The target is an anti-sigma factor antagonist from Actinomycetota: MKRACDANITLVTADKHLRIDLRTEQDRVVLALHGELDLVGAPLLQSEIESAPVEAAPLIVLDLEDLQFIDSSGLRVILSTHERARERGQGFALTRGSHQVQRLLSIAGVSGHLQILGSPDELLAPGQKG

The starting antibody Fv, numbered sequentially along each chain, is: VH: QVQLVQSGAEVKKPGSSVKVSCRASGGYSEDSRESWVRQAPGQGLEWMGGIVPAIGFQHYAQKFQGRVTITADASTSTAYMELSSLRSEDTAVYYCARLEIDPEDDDFNEEKPKEYWGQGTLVTVSS VL: AIRMTQSPSSVSASVGDRVTITCRASQSISNWLAWYQQKPGKAPKLLIYSASSLQSGVPSRFSGSGSGTDFTLTISSLQPEDFATYYCQQHNILGRTFGPGTKVDIK

The two are predicted to dock like this:
Amino acid sequence: MKRACDANITLVTADKHLRIDLRTEQDRVVLALHGELDLVGAPLLQSEIESAPVEAAPLIVLDLEDLQFIDSSGLRVILSTHERARERGQGFALTRGSHQVQRLLSIAGVSGHLQILGSPDELLAPGQKG
Amino acid sequence: QVQLVQSGAEVKKPGSSVKVSCRASGGYSEDSRESWVRQAPGQGLEWMGGIVPAIGFQHYAQKFQGRVTITADASTSTAYMELSSLRSEDTAVYYCARLEIDPEDDDFNEEKPKEYWGQGTLVTVSS
Amino acid sequence: AIRMTQSPSSVSASVGDRVTITCRASQSISNWLAWYQQKPGKAPKLLIYSASSLQSGVPSRFSGSGSGTDFTLTISSLQPEDFATYYCQQHNILGRTFGPGTKVDIK
Repeated sequence: MKRACDANITLVTADKHLRIDLRTEQDRVVLALHGELDLVGAPLLQSEIESAPVEAAPLIVLDLEDLQFIDSSGLRVILSTHERARERGQGFALTRGSHQVQRLLSIAGVSGHLQILGSPDELLAPGQKG
Repeated sequence: QVQLVQSGAEVKKPGSSVKVSCRASGGYSEDSRESWVRQAPGQGLEWMGGIVPAIGFQHYAQKFQGRVTITADASTSTAYMELSSLRSEDTAVYYCARLEIDPEDDDFNEEKPKEYWGQGTLVTVSS
Repeated sequence: AIRMTQSPSSVSASVGDRVTITCRASQSISNWLAWYQQKPGKAPKLLIYSASSLQSGVPSRFSGSGSGTDFTLTISSLQPEDFATYYCQQHNILGRTFGPGTKVDIK
């Protein structure tokens, strides 16, 4: 699915390409992604991943439900975040996302490596940490 | 059935670069993944990196970061591996390998993965 | 990066012997491990994927087991065509690593 413009013409800038809503809880941090995770958006996500609340959390959850587009740049940030979490002893999980997102993860051969949740608040079974 | 045909053997001087090609006969699946593996004489297998051609996603072994570039051209069903700043220890047989999967479902394909290997390309680096 | 080791580095065996090869990862890789067979001058051949799943066309005398960090390839009754070098390979999300290989020679 290519990006579609509606009848309203909007200037798209790097600042408005991806919005990340961060929510901190006792057992996890949830980053909800809205918009496009591509060459422009990927650095924004990387910056949030390196923030203190995310580094301190026992579990990082990326909520992909409202993510409209992802490419290889976005995939790279997701995969590097998984590896960083494993190295630091943090858990890492995603919500399922769109069919397009799921297909990209499957084609890249990584979906079986990733913990997929039905919702960002789903409880993990004991021992699911990296 | 898929066959992978690699370019011929090469002799290179230290400091130069080599680019090995790997052409897939029988078409180029959007859902394939390709890897490059080398084997120095008398040594074991060493994974260099890979590409998912459909989305242009490359991933390289840390040892080769900065020296290896893996690309694919879907129009010619050909993948390439370029290794720069060659040294004598880069003398090896270079293999391409291709894994085809069915991405249709929410889980892994029930059918077993299909994996294909090229015949190997000997690259010799000597003065 | 995940380091892989194999043991033994070589083994001399007779036809009919049971051969066991072990592979150890420096950190847990769940069941994301493959076993390859390679004969001189040939490309590697996939035997086992996902630690224990037998690839199509591979004889049932080959089996794989293990999870986490410790994995085993077993050949229950060695045949003449099984003299080769065997490699494990881990498949983590950002890369892959072969073990150093185990050479199985005729005694």

Every structure and binding outcome here is a prediction from a modeled interface, not a measurement.

The first variant changes VH Phe108 to Tyr and VL Ser53 to Thr. Phe108 grazes target Ser111 and Gly112, while Ser53 has no stable contact. After these changes, the binder is predicted to bind as before. The tyrosine only brushes target Ser106 and the threonine finds no partner, so neither appears to add anything. The starting design remains the incumbent, the best so far.

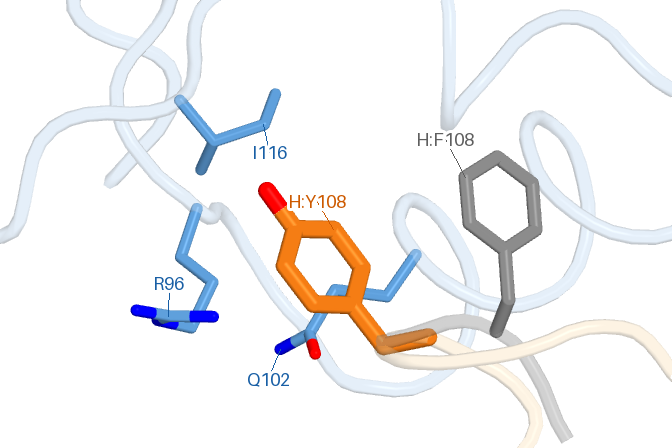
VH Phe108 to Tyr with target Arg96, Gln102 and Ile116, the old binder overlaid on the new pose (old side chain gray, new orange, target blue). The close-ups each come from a single predicted structure, whose polar contacts are dashed; the text counts only contacts that most of the models share.

Next, VL Ile93 changes to Pro and VL Leu94 to Ile, both in CDR-L3. Ile93 rests against target Leu79, His82, Val110, His113 and Leu114, and Leu94 against target Leu79 and Glu83. This variant is predicted to bind worse and is set aside. It yields no reliable bound pose, so contacts cannot explain the loss, although proline restricts the backbone and might distort the loop.

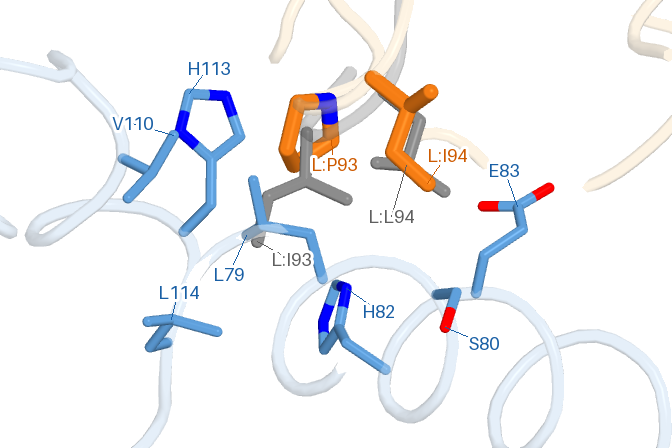
VL Ile93 to Pro and Leu94 to Ile, with target Leu79, His82, Glu83 and His113.

Consider VH Gln58 to Asp with VL Asn92 to Tyr. Gln58, in CDR-H2, makes a backbone hydrogen bond to target Arg76, and Asn92 lightly touches target Glu83, Arg86 and His113. Placed in the incumbent, the pair shifts predicted binding favorably, and both changes are kept.

Asp58 retains the hydrogen bond and adds a salt bridge to Arg76. Tyr92 lies against His113 and forms a backbone hydrogen bond with it. Elsewhere, VH Arg33 trades packing on target Gly109 for a hydrogen bond to the backbone of target Ile107, and VL Ile93 loses its hold on target Leu79 and His82. Charge pairing and aromatic packing are both plausible sources of the gain.

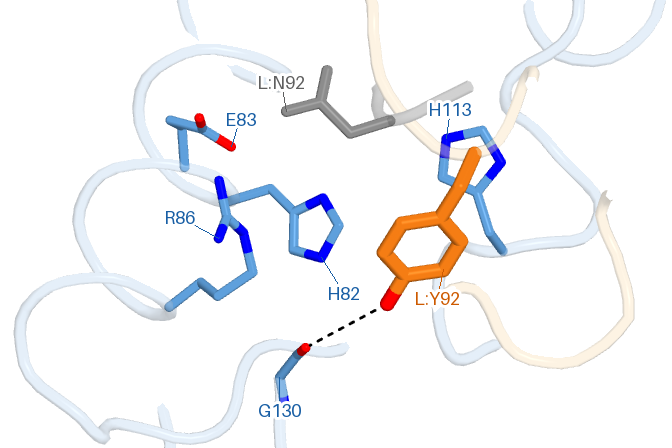
VL Asn92 to Tyr, with target His82, Glu83, Arg86 and His113.

Now VH Gly56 changes to Trp and VL Ile93 to Glu. Gly56 just reaches target Ser72, and Ile93 by now only skims target Glu83 and His113. The prediction is that binding is flat, and the incumbent stands. Trp56 grazes target Ser72 and Arg76, and Glu93 grazes His113. Packing appears between VH Ile55 and target Asp71, and between VL Trp32 and target Ser111, without evident benefit. Such drastic changes are perhaps tolerated because neither new side chain engages closely.

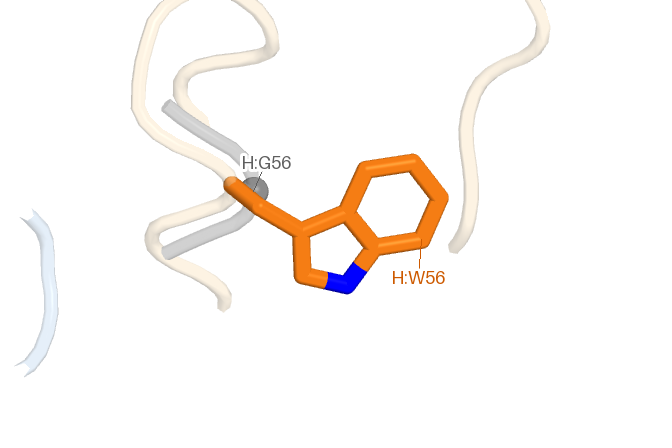
VH Gly56 to Trp, with no target residue near enough to be drawn.

Another variant changes VH Arg33 to Lys and VH Asp106 to Gln. Arg33, in CDR-H1, hydrogen-bonds to the backbone of target Ile107 and leans on target Ala108, while Asp106 has no lasting contact. The changes reduce predicted affinity and are dropped. Lys33 merely brushes target Ile107, Ala108 and Gly109, and Gln106 brushes target His99. Lysine preserves charge but lacks arginine's reach and flat guanidinium group, so the missing hydrogen bond is a likely cause.

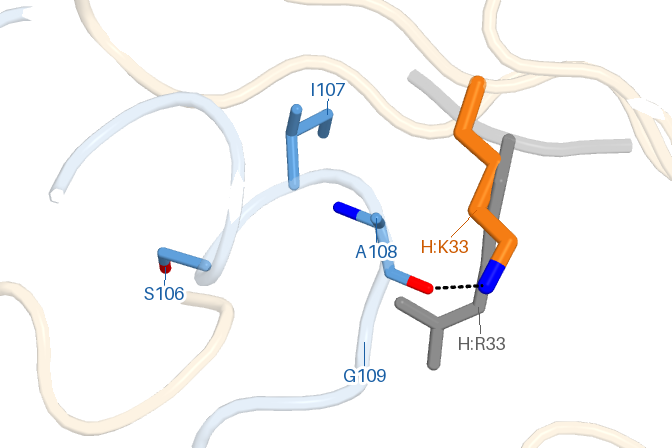
VH Arg33 to Lys, with target Ser106, Ile107, Ala108 and Gly109.

Take VH Ile55 to Leu with VH Glu110 to Pro. Ile55 sits against target Leu104, and Glu110, in CDR-H3, against target Gly109. After these changes, the binder is expected to bind more loosely, so neither is kept. Leu55 still meets Leu104, but Pro110 gives up Gly109 and only grazes target Ser106, while VH Phe108 gains packing on target Ser111. The lost contact or a stiffened loop may be responsible, though leucine's different shape cannot be excluded.

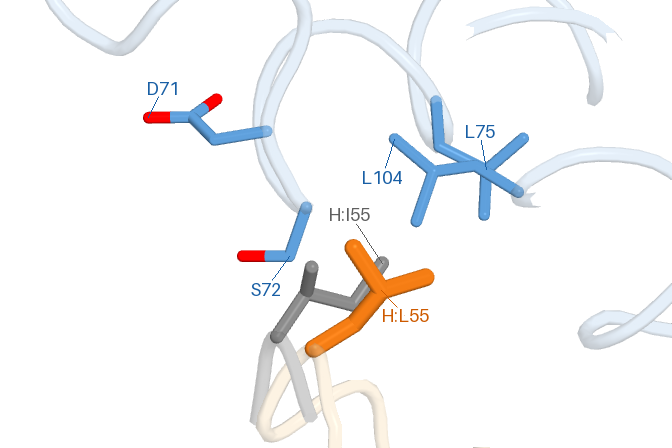
VH Ile55 to Leu, with target Asp71, Ser72, Leu75 and Leu104.

The next changes are VH Ala54 to Asp and VL Ile93 to Trp. Ala54, in CDR-H2, has no stable contact, and Ile93 lightly touches target Glu83 and His113. This variant is predicted to bind better and becomes the incumbent. Asp54 forms a salt bridge with target Arg103, and Trp93 spreads over target Leu79, His82, Val110, His113 and Leu114. The large indole seems to refill the largely nonpolar patch that isoleucine originally covered, but either change could carry the gain.

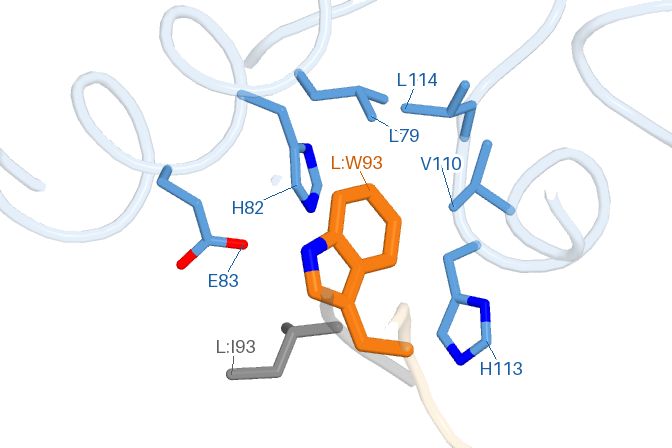
VL Ile93 to Trp, with target Leu79, His82, Val110, His113 and Leu114.

Then VH Asp54 changes to Ser and VH Asp107 to Gly. Asp54 pairs with target Arg103, whereas Asp107 has no steady partner. In the incumbent, these changes shift predicted binding unfavorably and are discarded. Ser54 only skims target Ile107. VH Val52 loses its packing on target Ala108, as does VH Phe108 on target His99 and Arg103. Gly107 gains a backbone hydrogen bond to target Ser111, and VL Tyr92 reaches target Arg86, but these apparently cannot repay the lost salt bridge and packing.

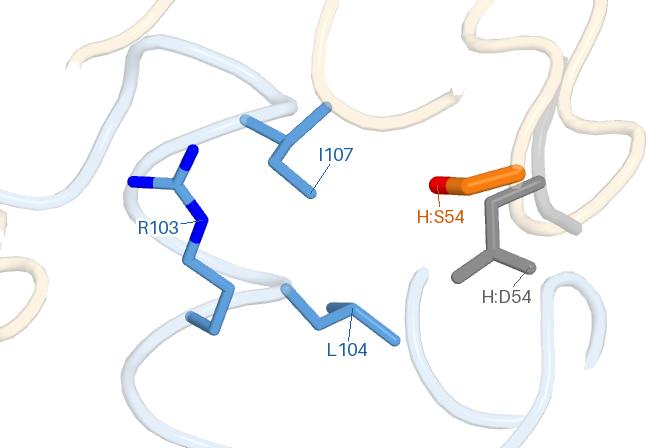
VH Asp54 to Ser, with target Arg103, Leu104 and Ile107.

In CDR-H1, VH Asp31 changes to Arg and VH Arg33 to Thr. Asp31 lies against target Arg103 and Ile107, forming a salt bridge with the former. Arg33 touches Ile107 and hydrogen-bonds to its backbone. The computed call is that binding is down, and the incumbent stays. Arg31 still contacts Arg103, but now sets like charges together, and the short Thr33 scarcely reaches Ile107. Both probably hurt, despite a new hydrogen bond from VH Glu111 to target Ser106.

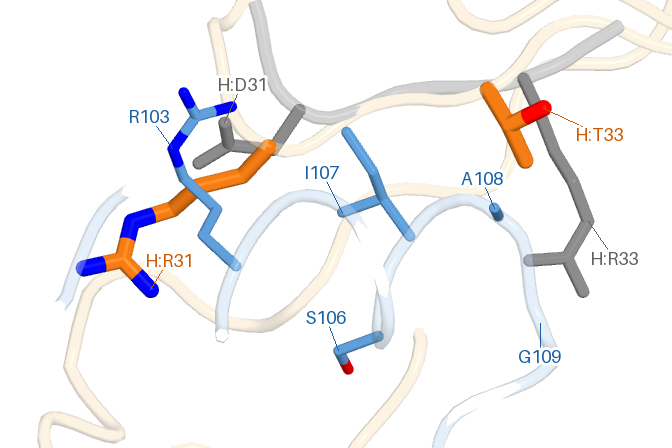
VH Asp31 to Arg and Arg33 to Thr, with target Arg103, Ser106, Ile107 and Ala108.

VH Phe108 to Tyr is now paired with VL Trp32 to Tyr. In this incumbent Phe108 rests on target His99 and Arg103, and Trp32, in CDR-L1, on target Gly112 and His113. The changes enhance predicted affinity, and both are carried forward.

Tyr108 keeps that packing, extends it to target Ser106 and hydrogen-bonds to His99. The smaller Tyr32 retains only His113. The earlier variant with Tyr108 showed no gain, but there the ring hardly met the target. A hydroxyl plausibly helps only once the ring is seated beside a partner, although the accompanying changes differ and Tyr32 may also contribute.

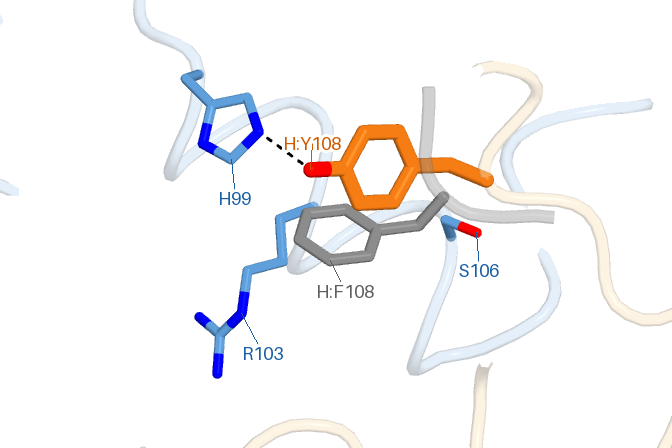
VH Phe108 to Tyr, with target His99, Arg103 and Ser106.

Consider VH Asp54 to Pro with VH Asn109 to Thr. Asp54 holds its salt bridge to target Arg103, and Asn109 makes no stable contact. After these changes, the binder is predicted to bind more loosely, and the incumbent is retained. Neither new residue engages the target, and VH Ile101 loses its packing on target Ile107. As with serine at VH position 54, removal of the negative charge is the simplest explanation.

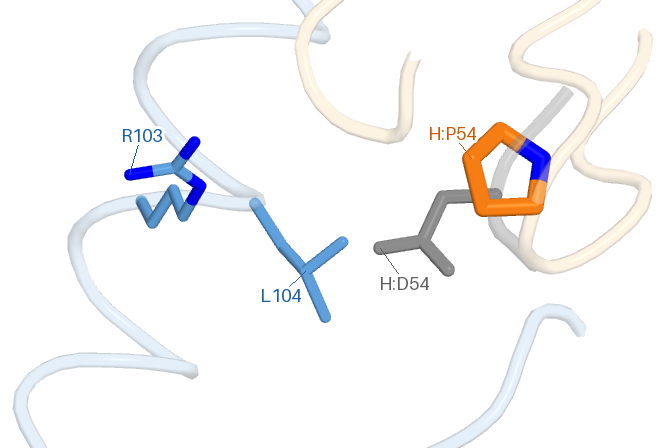
VH Asp54 to Pro, with target Arg103 and Leu104.

Another variant changes VH Gly56 to Asp and VH Pro103 to Val. Gly56 grazes target Ser72, and Pro103, in CDR-H3, has no lasting contact. This variant is expected to bind worse and is not kept. Asp56 brushes target Ser72 and Arg76 without forming a salt bridge, while Val103 gains packing on target Arg103. These contacts do not explain the loss.

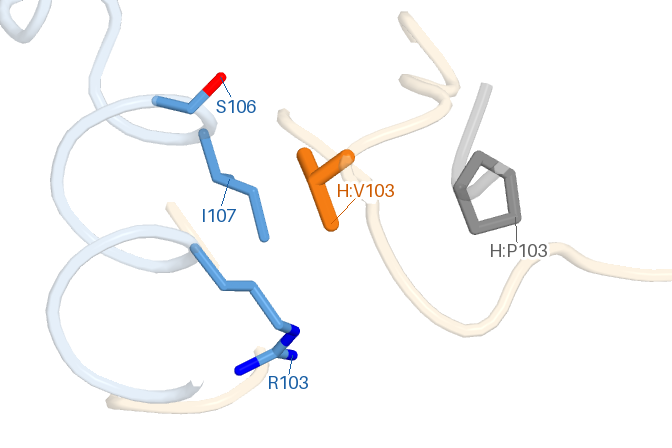
VH Pro103 to Val, with target Arg103, Ser106 and Ile107.

VH Pro103 to Val is next combined with VH Glu34 to Ile. Neither original residue steadily touches the target. Placed in the incumbent, the pair leaves predicted binding where it was and is not adopted. Val103 again meets target Arg103, and Ile34 finds no partner. The comparison points to VH Asp56 as the likelier liability in the preceding variant. Since tryptophan was tolerated there, the cost may come from an unpaired charge rather than from bulk.

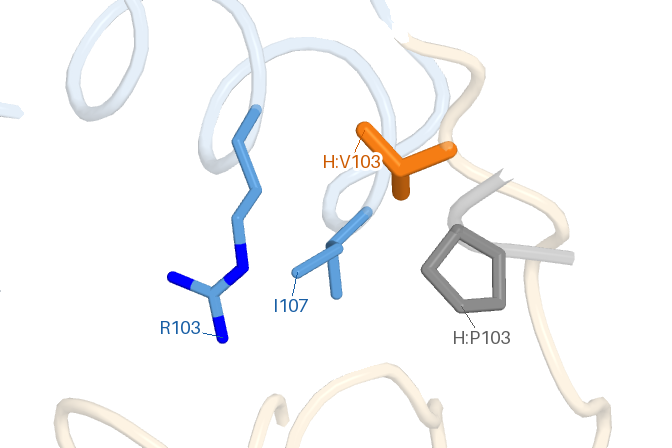
VH Pro103 to Val, with target Arg103 and Ile107.

Now VH Glu30 changes to Asp and VL Leu94 to Phe. Glu30 makes a backbone hydrogen bond to target Arg103, and Leu94 sits against target Leu79 and Val110. The changes sharply reduce predicted affinity and are rejected. Asp30 loses the hydrogen bond and only grazes Arg103, Phe94 keeps leucine's partners, and VL Tyr32 gains packing on target Gly112. The shorter acid may sit poorly, or the ring may crowd its site, but the contacts hardly account for so large a loss.

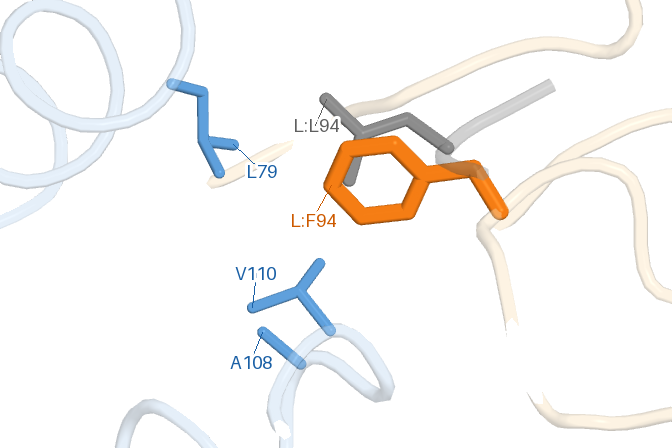
VL Leu94 to Phe, with target Leu79, Ala108 and Val110.

The best design carries VH Ala54 to Asp, Gln58 to Asp and Phe108 to Tyr, with VL Trp32 to Tyr, Asn92 to Tyr and Ile93 to Trp. Its interface is modeled with confidence, and it is predicted to bind far better than the starting design.

Its sequence is: VH: QVQLVQSGAEVKKPGSSVKVSCRASGGYSEDSRESWVRQAPGQGLEWMGGIVPDIGFDHYAQKFQGRVTITADASTSTAYMELSSLRSEDTAVYYCARLEIDPEDDDYNEEKPKEYWGQGTLVTVSS VL: AIRMTQSPSSVSASVGDRVTITCRASQSISNYLAWYQQKPGKAPKLLIYSASSLQSGVPSRFSGSGSGTDFTLTISSLQPEDFATYYCQQHYWLGRTFGPGTKVDIK

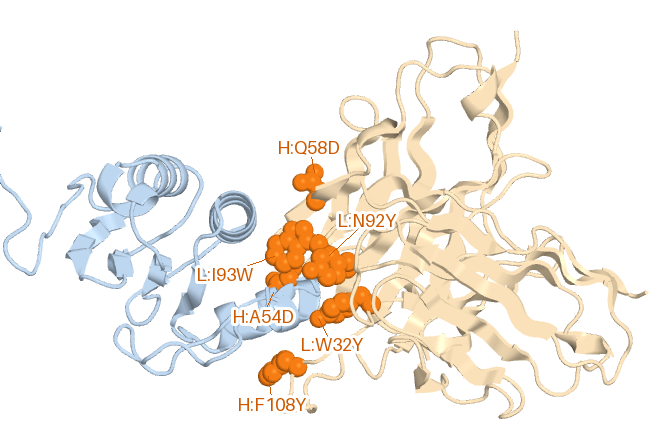
The whole final complex, with the target pale blue, the binder pale orange and side chains that differ from the start as orange spheres.

The predictions favor acidic side chains facing the target's arginines: VH Asp31 and Asp54 at Arg103, and VH Asp58 at Arg76. They also favor keeping VH Glu30 at target Arg103, and VH Arg33 at the backbone of target Ile107. Nonpolar VH Val52, Ile55, Phe57 and Ile101 cover the helical surface formed by target Leu75, Leu79, Leu104, Ile107 and Ala108, though only Ile55 was varied. The favored aromatic residues are VL Trp93 across target Leu79, His82 and Val110, with a hydrogen bond to Glu83; VL Tyr32 and Tyr92 at target His113; and VH Tyr108 at target His99.

Because the changes came in pairs, the individual cautions are inferences. The predictions disfavor removing or reversing the charges around target Arg103, shortening VH residue 30 or 33, replacing VL Leu94 with Ile or Phe, placing Asp at VH 56, and introducing proline at VH 54, VH 110 or VL 93.